Designing an antibody against a DUF3284 protein

How does an antibody grip a surface where charged, polar and greasy side chains sit side by side? This site, a stretch of strands and loops on a DUF3284 domain-containing protein from Lactobacillaceae, mixes lysines and glutamates with threonines and valines. A binder has to cover the nonpolar patches without leaving buried polar groups short of partners.

The target sequence is: MRTDTLSYKYHYQAKKVDLFRVLIREQLTYFRRSDPTIKALEPGTKIQTHLQTKLNKLETENTMVVKQIVTDELFQLETTQQGGVIVQTFKFEQDRHGRERLVYSEQNTFDQSRSQMNFMVMGGLYKFFYNRGIKKRMQYLDNLALSA

The starting antibody Fv is: VH: DVQLQESGPSLVKPSQTLSLTCSVTGDSVKNNNWSWIRKFPGNRLEYMGYVNTSGDTYYNPSLKSRISITRDTSKNQYYLDLNSVTTEDTATYYCANKVMYYWGQGTLVTVSA VL: DIVLTQSPATLSVTPGNSVSLSCRASQSVSRFLHWYQQKSHESPRLLIKYAFARESGIPSRFRGRGRGTRFRLSINSVETEDFGMYFCQQDKTLPYTFGGGTKLEIK

Modelled complex:
Amino acid sequence: MRTDTLSYKYHYQAKKVDLFRVLIREQLTYFRRSDPTIKALEPGTKIQTHLQTKLNKLETENTMVVKQIVTDELFQLETTQQGGVIVQTFKFEQDRHGRERLVYSEQNTFDQSRSQMNFMVMGGLYKFFYNRGIKKRMQYLDNLALSA
Amino acid sequence: DVQLQESGPSLVKPSQTLSLTCSVTGDSVKNNNWSWIRKFPGNRLEYMGYVNTSGDTYYNPSLKSRISITRDTSKNQYYLDLNSVTTEDTATYYCANKVMYYWGQGTLVTVSA
Amino acid sequence: DIVLTQSPATLSVTPGNSVSLSCRASQSVSRFLHWYQQKSHESPRLLIKYAFARESGIPSRFRGRGRGTRFRLSINSVETEDFGMYFCQQDKTLPYTFGGGTKLEIK
């Protein structure tokens, strides 16, 4: 079993409250596409998802669960796939200079070697974020929060 | 790491209220959904209910409104009250988060005259 | 309520041999079925979540499979620390329910 961690730090321009609200709203929209009876995200909210990998066009059935939500501080998802588990974490914090930042991280645990990035999980983001870099995803959320 | 610990009396008389406390460390009670589960003699497990982050509750209908789950976010604790107990309520009681990744050590409560 | 039926109730095995435990649900729980181990005087320990995913720190000799109404937990090459009770649990539908357990004991 192998665990990989990816981390990206982003100094956002929007107000923290607005960026957190947008993040949750986008994730709720994704969850509701799979289960329209979901009215809000809370720890334990879960869906079955079908994700298509970059290298394999066959969809896989996955379980995505909200692991933690701490308003204006933390949002964490766990996706269980065949061959591995992916934990995505969005943490709002201050850097060593007191500046506000959003830290995105992925912890990927595999039964076998991660192959050809088959486990790049979209994490409940809209399809148009597919294959975008982490920075572009953060900029999109930030811009959405600024225009709200 | 999240840790949960049950506390309360080990002996309760029939018709009384069984009251237990779960003390949580490593997480804030306000930030998760918290559950009570009990294990009867003979290894049968029963899910009793939860309290969510909004303070709303779910109770297993089998407990016939005898159950109350509450919390105190300032003490970082949540509670079980089970009214009008009988000897059939003798069990080991566990606190756990709703997804049951973290469990307390369990506390045996005997209901006896 | 969704009834989970575990079989066998007791399974005697010599260390080194492999075993398979069964859990059957009275109606579909999708993949929302989990396996717990409970040793004497301990709390339940999550082994397998969502039918097949091992929890962190669980040895690879534990493998889960199934979906819908039929699930299995396999333990390849049972070790002495594996003896104890095994429960399946569903969280598809409230109230969440547990199986009656399988006791794994030394032969």

All structures and outcomes here are computed, and none is measured. HC and LC mark the antibody's heavy and light chains, and residues without a chain label belong to the target. Numbering runs sequentially along each chain instead of following an antibody scheme.

What does HC N32→K, in CDR-H1, do to the starting design? It underperforms in silico. The substitution replaces a small amide with a long, positive side chain, but neither design settles into a reliable pose, so contacts cannot explain the result. The start remains the running best.

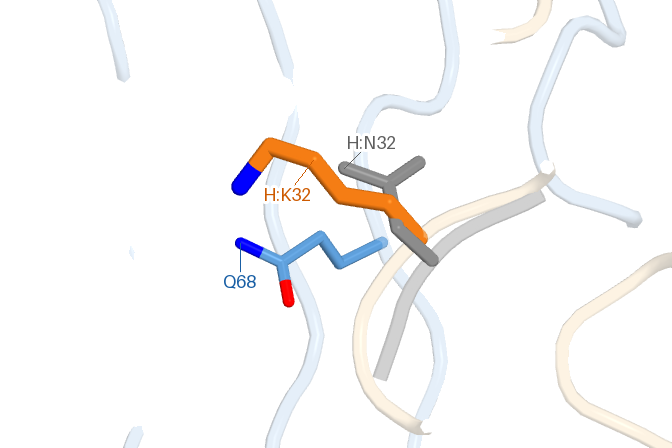
HC N32→K is shown near Q68, with the old binder laid onto the new pose, the old side chain gray, the new one orange and the target blue. Throughout, dashed lines are the polar contacts of just the one model drawn; the description keeps to bonds found in a majority of the models.

What about HC M100→N, in CDR-H3? The design comes out far ahead in the prediction and becomes the running best. A flexible, greasy side chain gives way to a compact polar one, and the antibody now has a credible pose. The asparagine only grazes K67, so its direct contacts explain little of the gain.

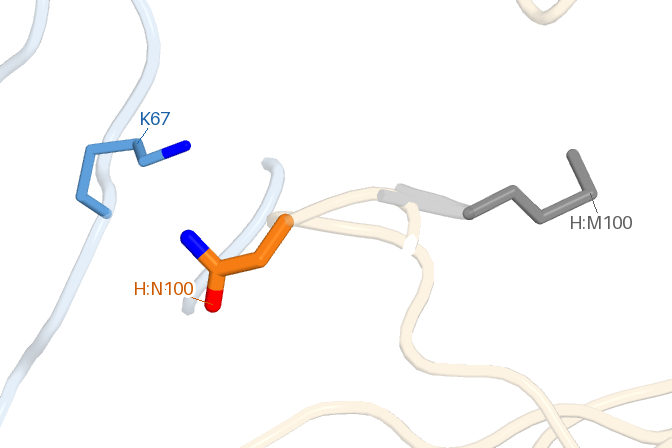
HC M100→N is shown beside K67, with the old binder laid onto the new pose.

Does a longer amide, HC N32→Q, make a difference? The prediction is essentially level. Where asparagine brushes P43, glutamine rests against it and hydrogen bonds to the K67 backbone, while HC N33 gains a bond to the P43 backbone. The cost of ordering a more flexible side chain may offset these additions, and the substitution is not kept.

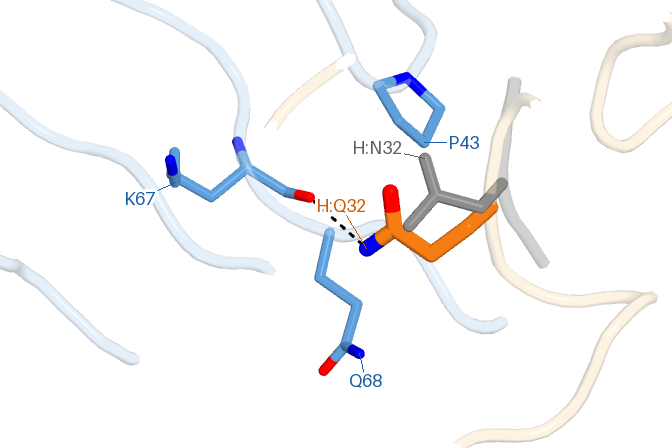
HC N32→Q is shown with P43, K67 and Q68.

What if HC N32→Q comes with HC D56→N, in CDR-H2? This also ties with the running best, and neither is adopted. The glutamine and HC N33 repeat their contacts from the previous round. HC position 56 has no lasting contact as either acid or amide, which probably explains why its charge matters little.

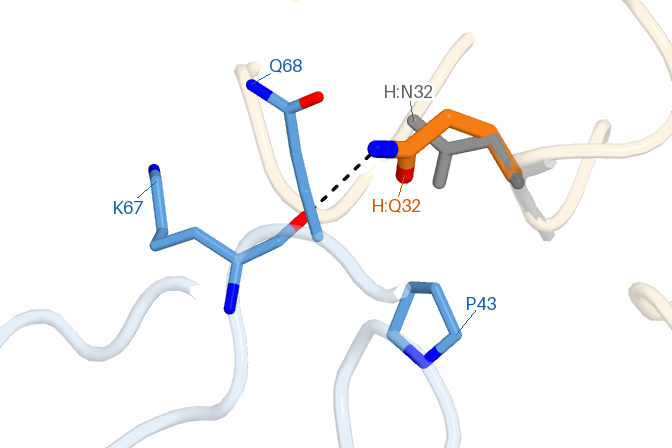
HC N32→Q, one of this round's substitutions, appears with P43, K67 and Q68.

How do HC N52→S and HC T53→I fare together in CDR-H2? The modelled interface deteriorates sharply, and both are dropped. HC N52 lies against E42 and hydrogen bonds to it, whereas the shorter serine hardly reaches it. Isoleucine keeps threonine's contact with P43. New contacts from HC N33 to P43 and from LC F32 to I47 do not compensate. Depriving E42 of a polar partner is a plausible cause, though the pair leaves the blame unresolved.

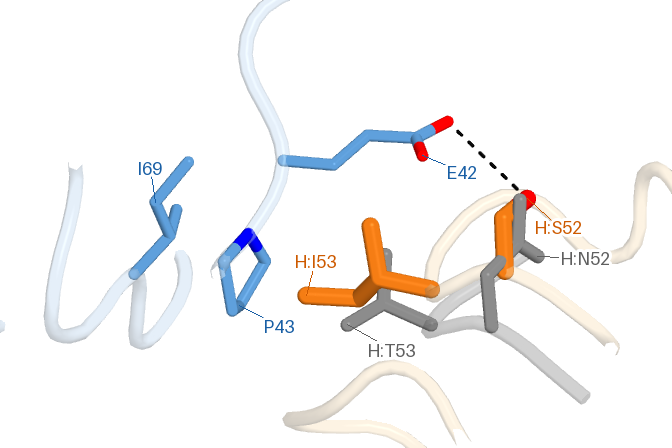
HC N52→S and HC T53→I are shown with E42, P43 and I69.

What follows from HC K98→L in CDR-H3 with LC F32→L in CDR-L1? The pair outperforms the running best in silico by a wide margin, and both are carried forward. HC position 98 makes no persistent target contact before or after. The LC leucine keeps phenylalanine's contacts with K46 and T63 but gives up Q48.

Elsewhere, HC N32 settles against P43, HC V99 meets G44, and HC S54 gains a hydrogen bond to E42. Meanwhile LC Y50 leaves T63, and LC F52 leaves Q81 and Q82. The antibody seems to reseat itself with its heavy chain more snugly placed, but neither substitution can take the credit alone.

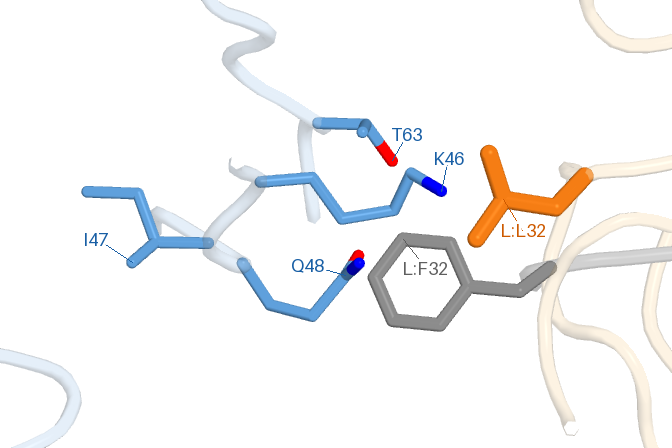
LC F32→L is shown with K46, I47, Q48 and T63.

How does the new running best take HC N32→V? The variant comes out behind in the prediction and is set aside. Valine only skims P43, where asparagine sits closely, and the bond from HC S54 to E42 disappears. LC R67 gains a salt bridge to E61, but LC K49 ends up near the like-charged K67. Valine's branching next to the backbone may fit this loop poorly.

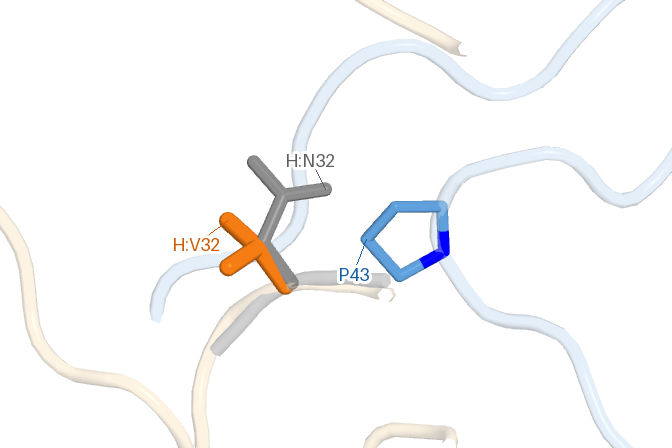
HC N32→V is shown beside P43.

What happens with LC Y50→D and LC R54→V, both in CDR-L2? The modelled interface deteriorates, so the running best stands. Tyrosine covers V65, E78 and T80 and hydrogen bonds to E78. Aspartate touches and bonds to T80, but puts a negative charge beside E78. Valine retains arginine's contact with M1 while losing its salt bridge to D111. Nearby, LC L32 picks up Q48, and LC F52 trades G84 for Q81 and Q82. Charge repulsion, lost ring packing and the missing bridge could each contribute.

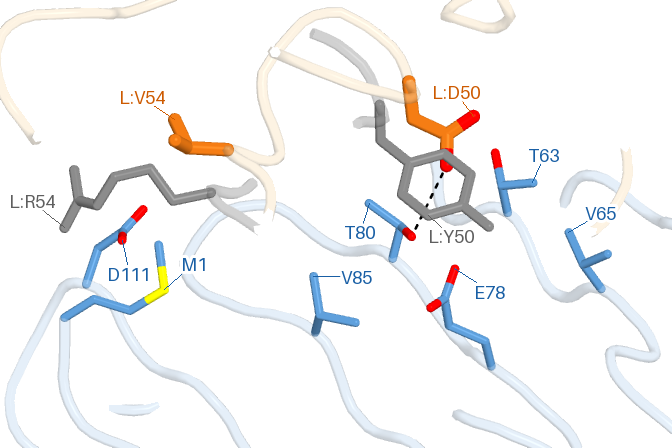
LC Y50→D and LC R54→V are shown with M1, V65, E78, T80 and D111.

Where do HC V99→Y in CDR-H3 and LC L32→S leave the design? It falls far behind in the prediction, and neither is kept. HC V99 nestles against P43, G44 and K67. Tyrosine preserves the first two contacts and the hydrogen bond from its own backbone to K67, but loses the packing against that lysine. Serine scarcely reaches T63, where leucine covers both T63 and K46, and LC Y50 slips off V65. Poorer packing by either chain could be responsible.

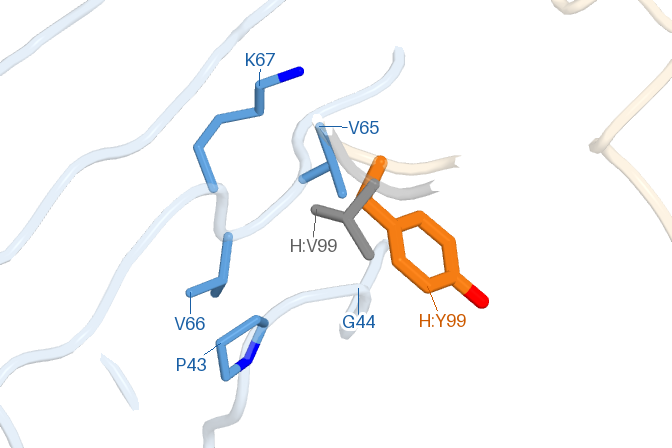
HC V99→Y is shown with P43, G44, V65, V66 and K67.

What does LC R54→L do alone? The modelled interface holds steady, and arginine stays. Leucine still lies against M1, while the salt bridge to D111 vanishes at little apparent cost, perhaps because water can satisfy those charges. This points toward LC Y50→D as the trouble in the earlier pair, although that round used valine at LC position 54.

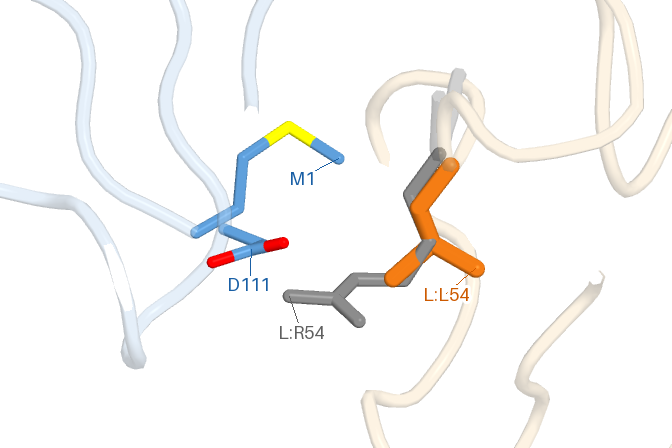
LC R54→L is shown with M1 and D111.

And HC V99→L together with LC L32→P? This pair underperforms heavily in silico and is discarded. The HC leucine keeps valine's contacts, whereas proline holds T63 but loses K46. HC N32 also leaves P43, and hydrogen bonds disappear from HC S54 to E42 and from HC N100 to the K67 backbone. Proline may distort CDR-L1, or the bulkier leucine may displace the heavy chain.

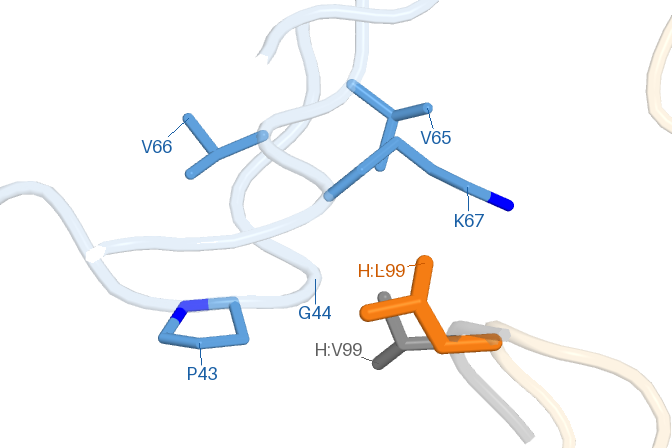
HC V99→L is shown with P43, G44, V65, V66 and K67.

What comes of HC T53→Y with HC Y101→D, the latter in CDR-H3? The modelled interface deteriorates greatly, leaving the running best unchanged. Threonine hydrogen bonds to E42 and touches P43. The new tyrosine keeps P43, reaches I69 and bonds to T71, but abandons E42. At HC position 101, aspartate loses a faint contact with K67.

Further away, HC V99 parts from P43, while LC S30 bonds to Q48 and LC R67 forms a salt bridge with E61. As in the other round involving HC T53, a lost bond to E42 accompanies a large setback, though neither round isolates it.

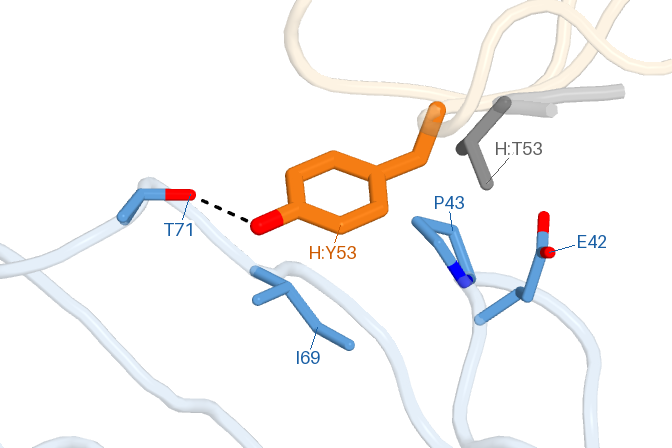
HC T53→Y is shown with E42, P43, I69 and T71.

How do two aromatic substitutions, HC N32→F and LC S30→Y in CDR-L1, compare? They draw level with the running best and are not retained. Phenylalanine exchanges asparagine's contact with P43 for one with Q68. Tyrosine leans on Q48, where serine only brushes Q48 and E61. Together, the rings appear to redistribute contact without a net benefit.

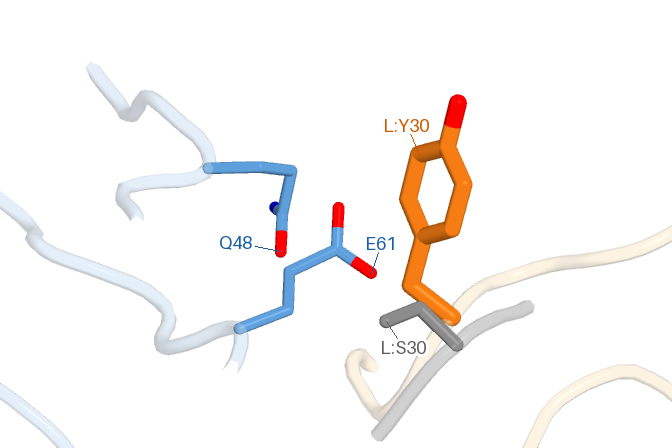
LC S30→Y is shown with Q48 and E61.

What is the effect of LC D91→N, in CDR-L3? The prediction barely moves, and aspartate stays. The neutral amide loses the salt bridge to K46, but the hydrogen bond from its backbone to that lysine survives. That bond needs no side-chain charge, which may explain the tolerance.

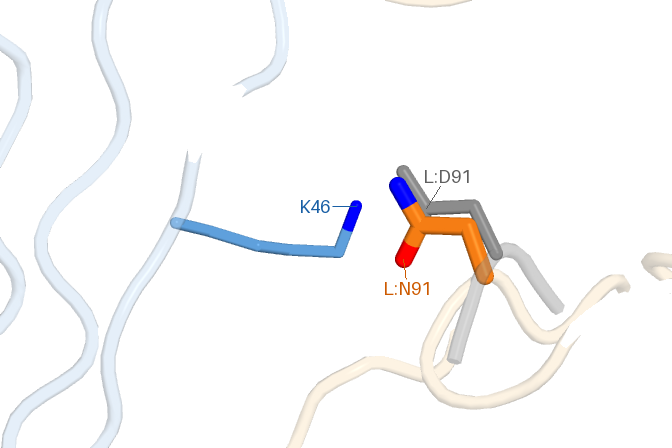
LC D91→N is shown beside K46.

The best design overall carries HC M100→N, HC K98→L and LC F32→L. It comes out far ahead of the start in the prediction, with a confidently modelled interface.

Its sequence is: VH: DVQLQESGPSLVKPSQTLSLTCSVTGDSVKNNNWSWIRKFPGNRLEYMGYVNTSGDTYYNPSLKSRISITRDTSKNQYYLDLNSVTTEDTATYYCANLVNYYWGQGTLVTVSA VL: DIVLTQSPATLSVTPGNSVSLSCRASQSVSRLLHWYQQKSHESPRLLIKYAFARESGIPSRFRGRGRGTRFRLSINSVETEDFGMYFCQQDKTLPYTFGGGTKLEIK

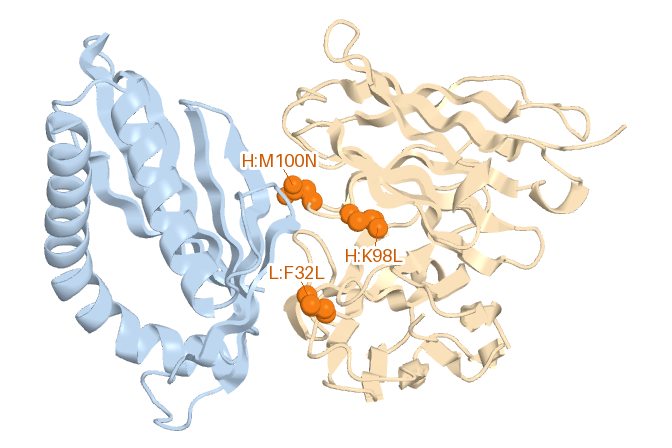
The final complex shows the target in pale blue, the binder in pale orange and the side chains that differ from the start as orange spheres.

So what does this target want? On the heavy chain, the predictions favor compact hydrogen-bond donors around E42, supplied by HC N52, HC T53 and HC S54. They also favor a small hydrophobic HC V99 against P43, G44 and K67, with HC N100 bonding to the K67 backbone. HC position 32 accepts either amide, and phenylalanine in the pairing tried, but fares worse with valine or, in the starting design, lysine.

On the light chain, the favored design places aromatic LC Y50 across V65, E78 and T80, and LC F52 against T80, G83, G84 and V85, while framework residue LC K49 pairs with E78. LC L32 covers K46 and T63 and is favored in combination with HC L98. The salt bridges from LC R54 and LC D91 each look dispensable. Judging from paired substitutions, the predictions advise against stripping E42 of partners, placing an acid beside E78, or enlarging HC V99 while replacing LC L32 with serine or proline.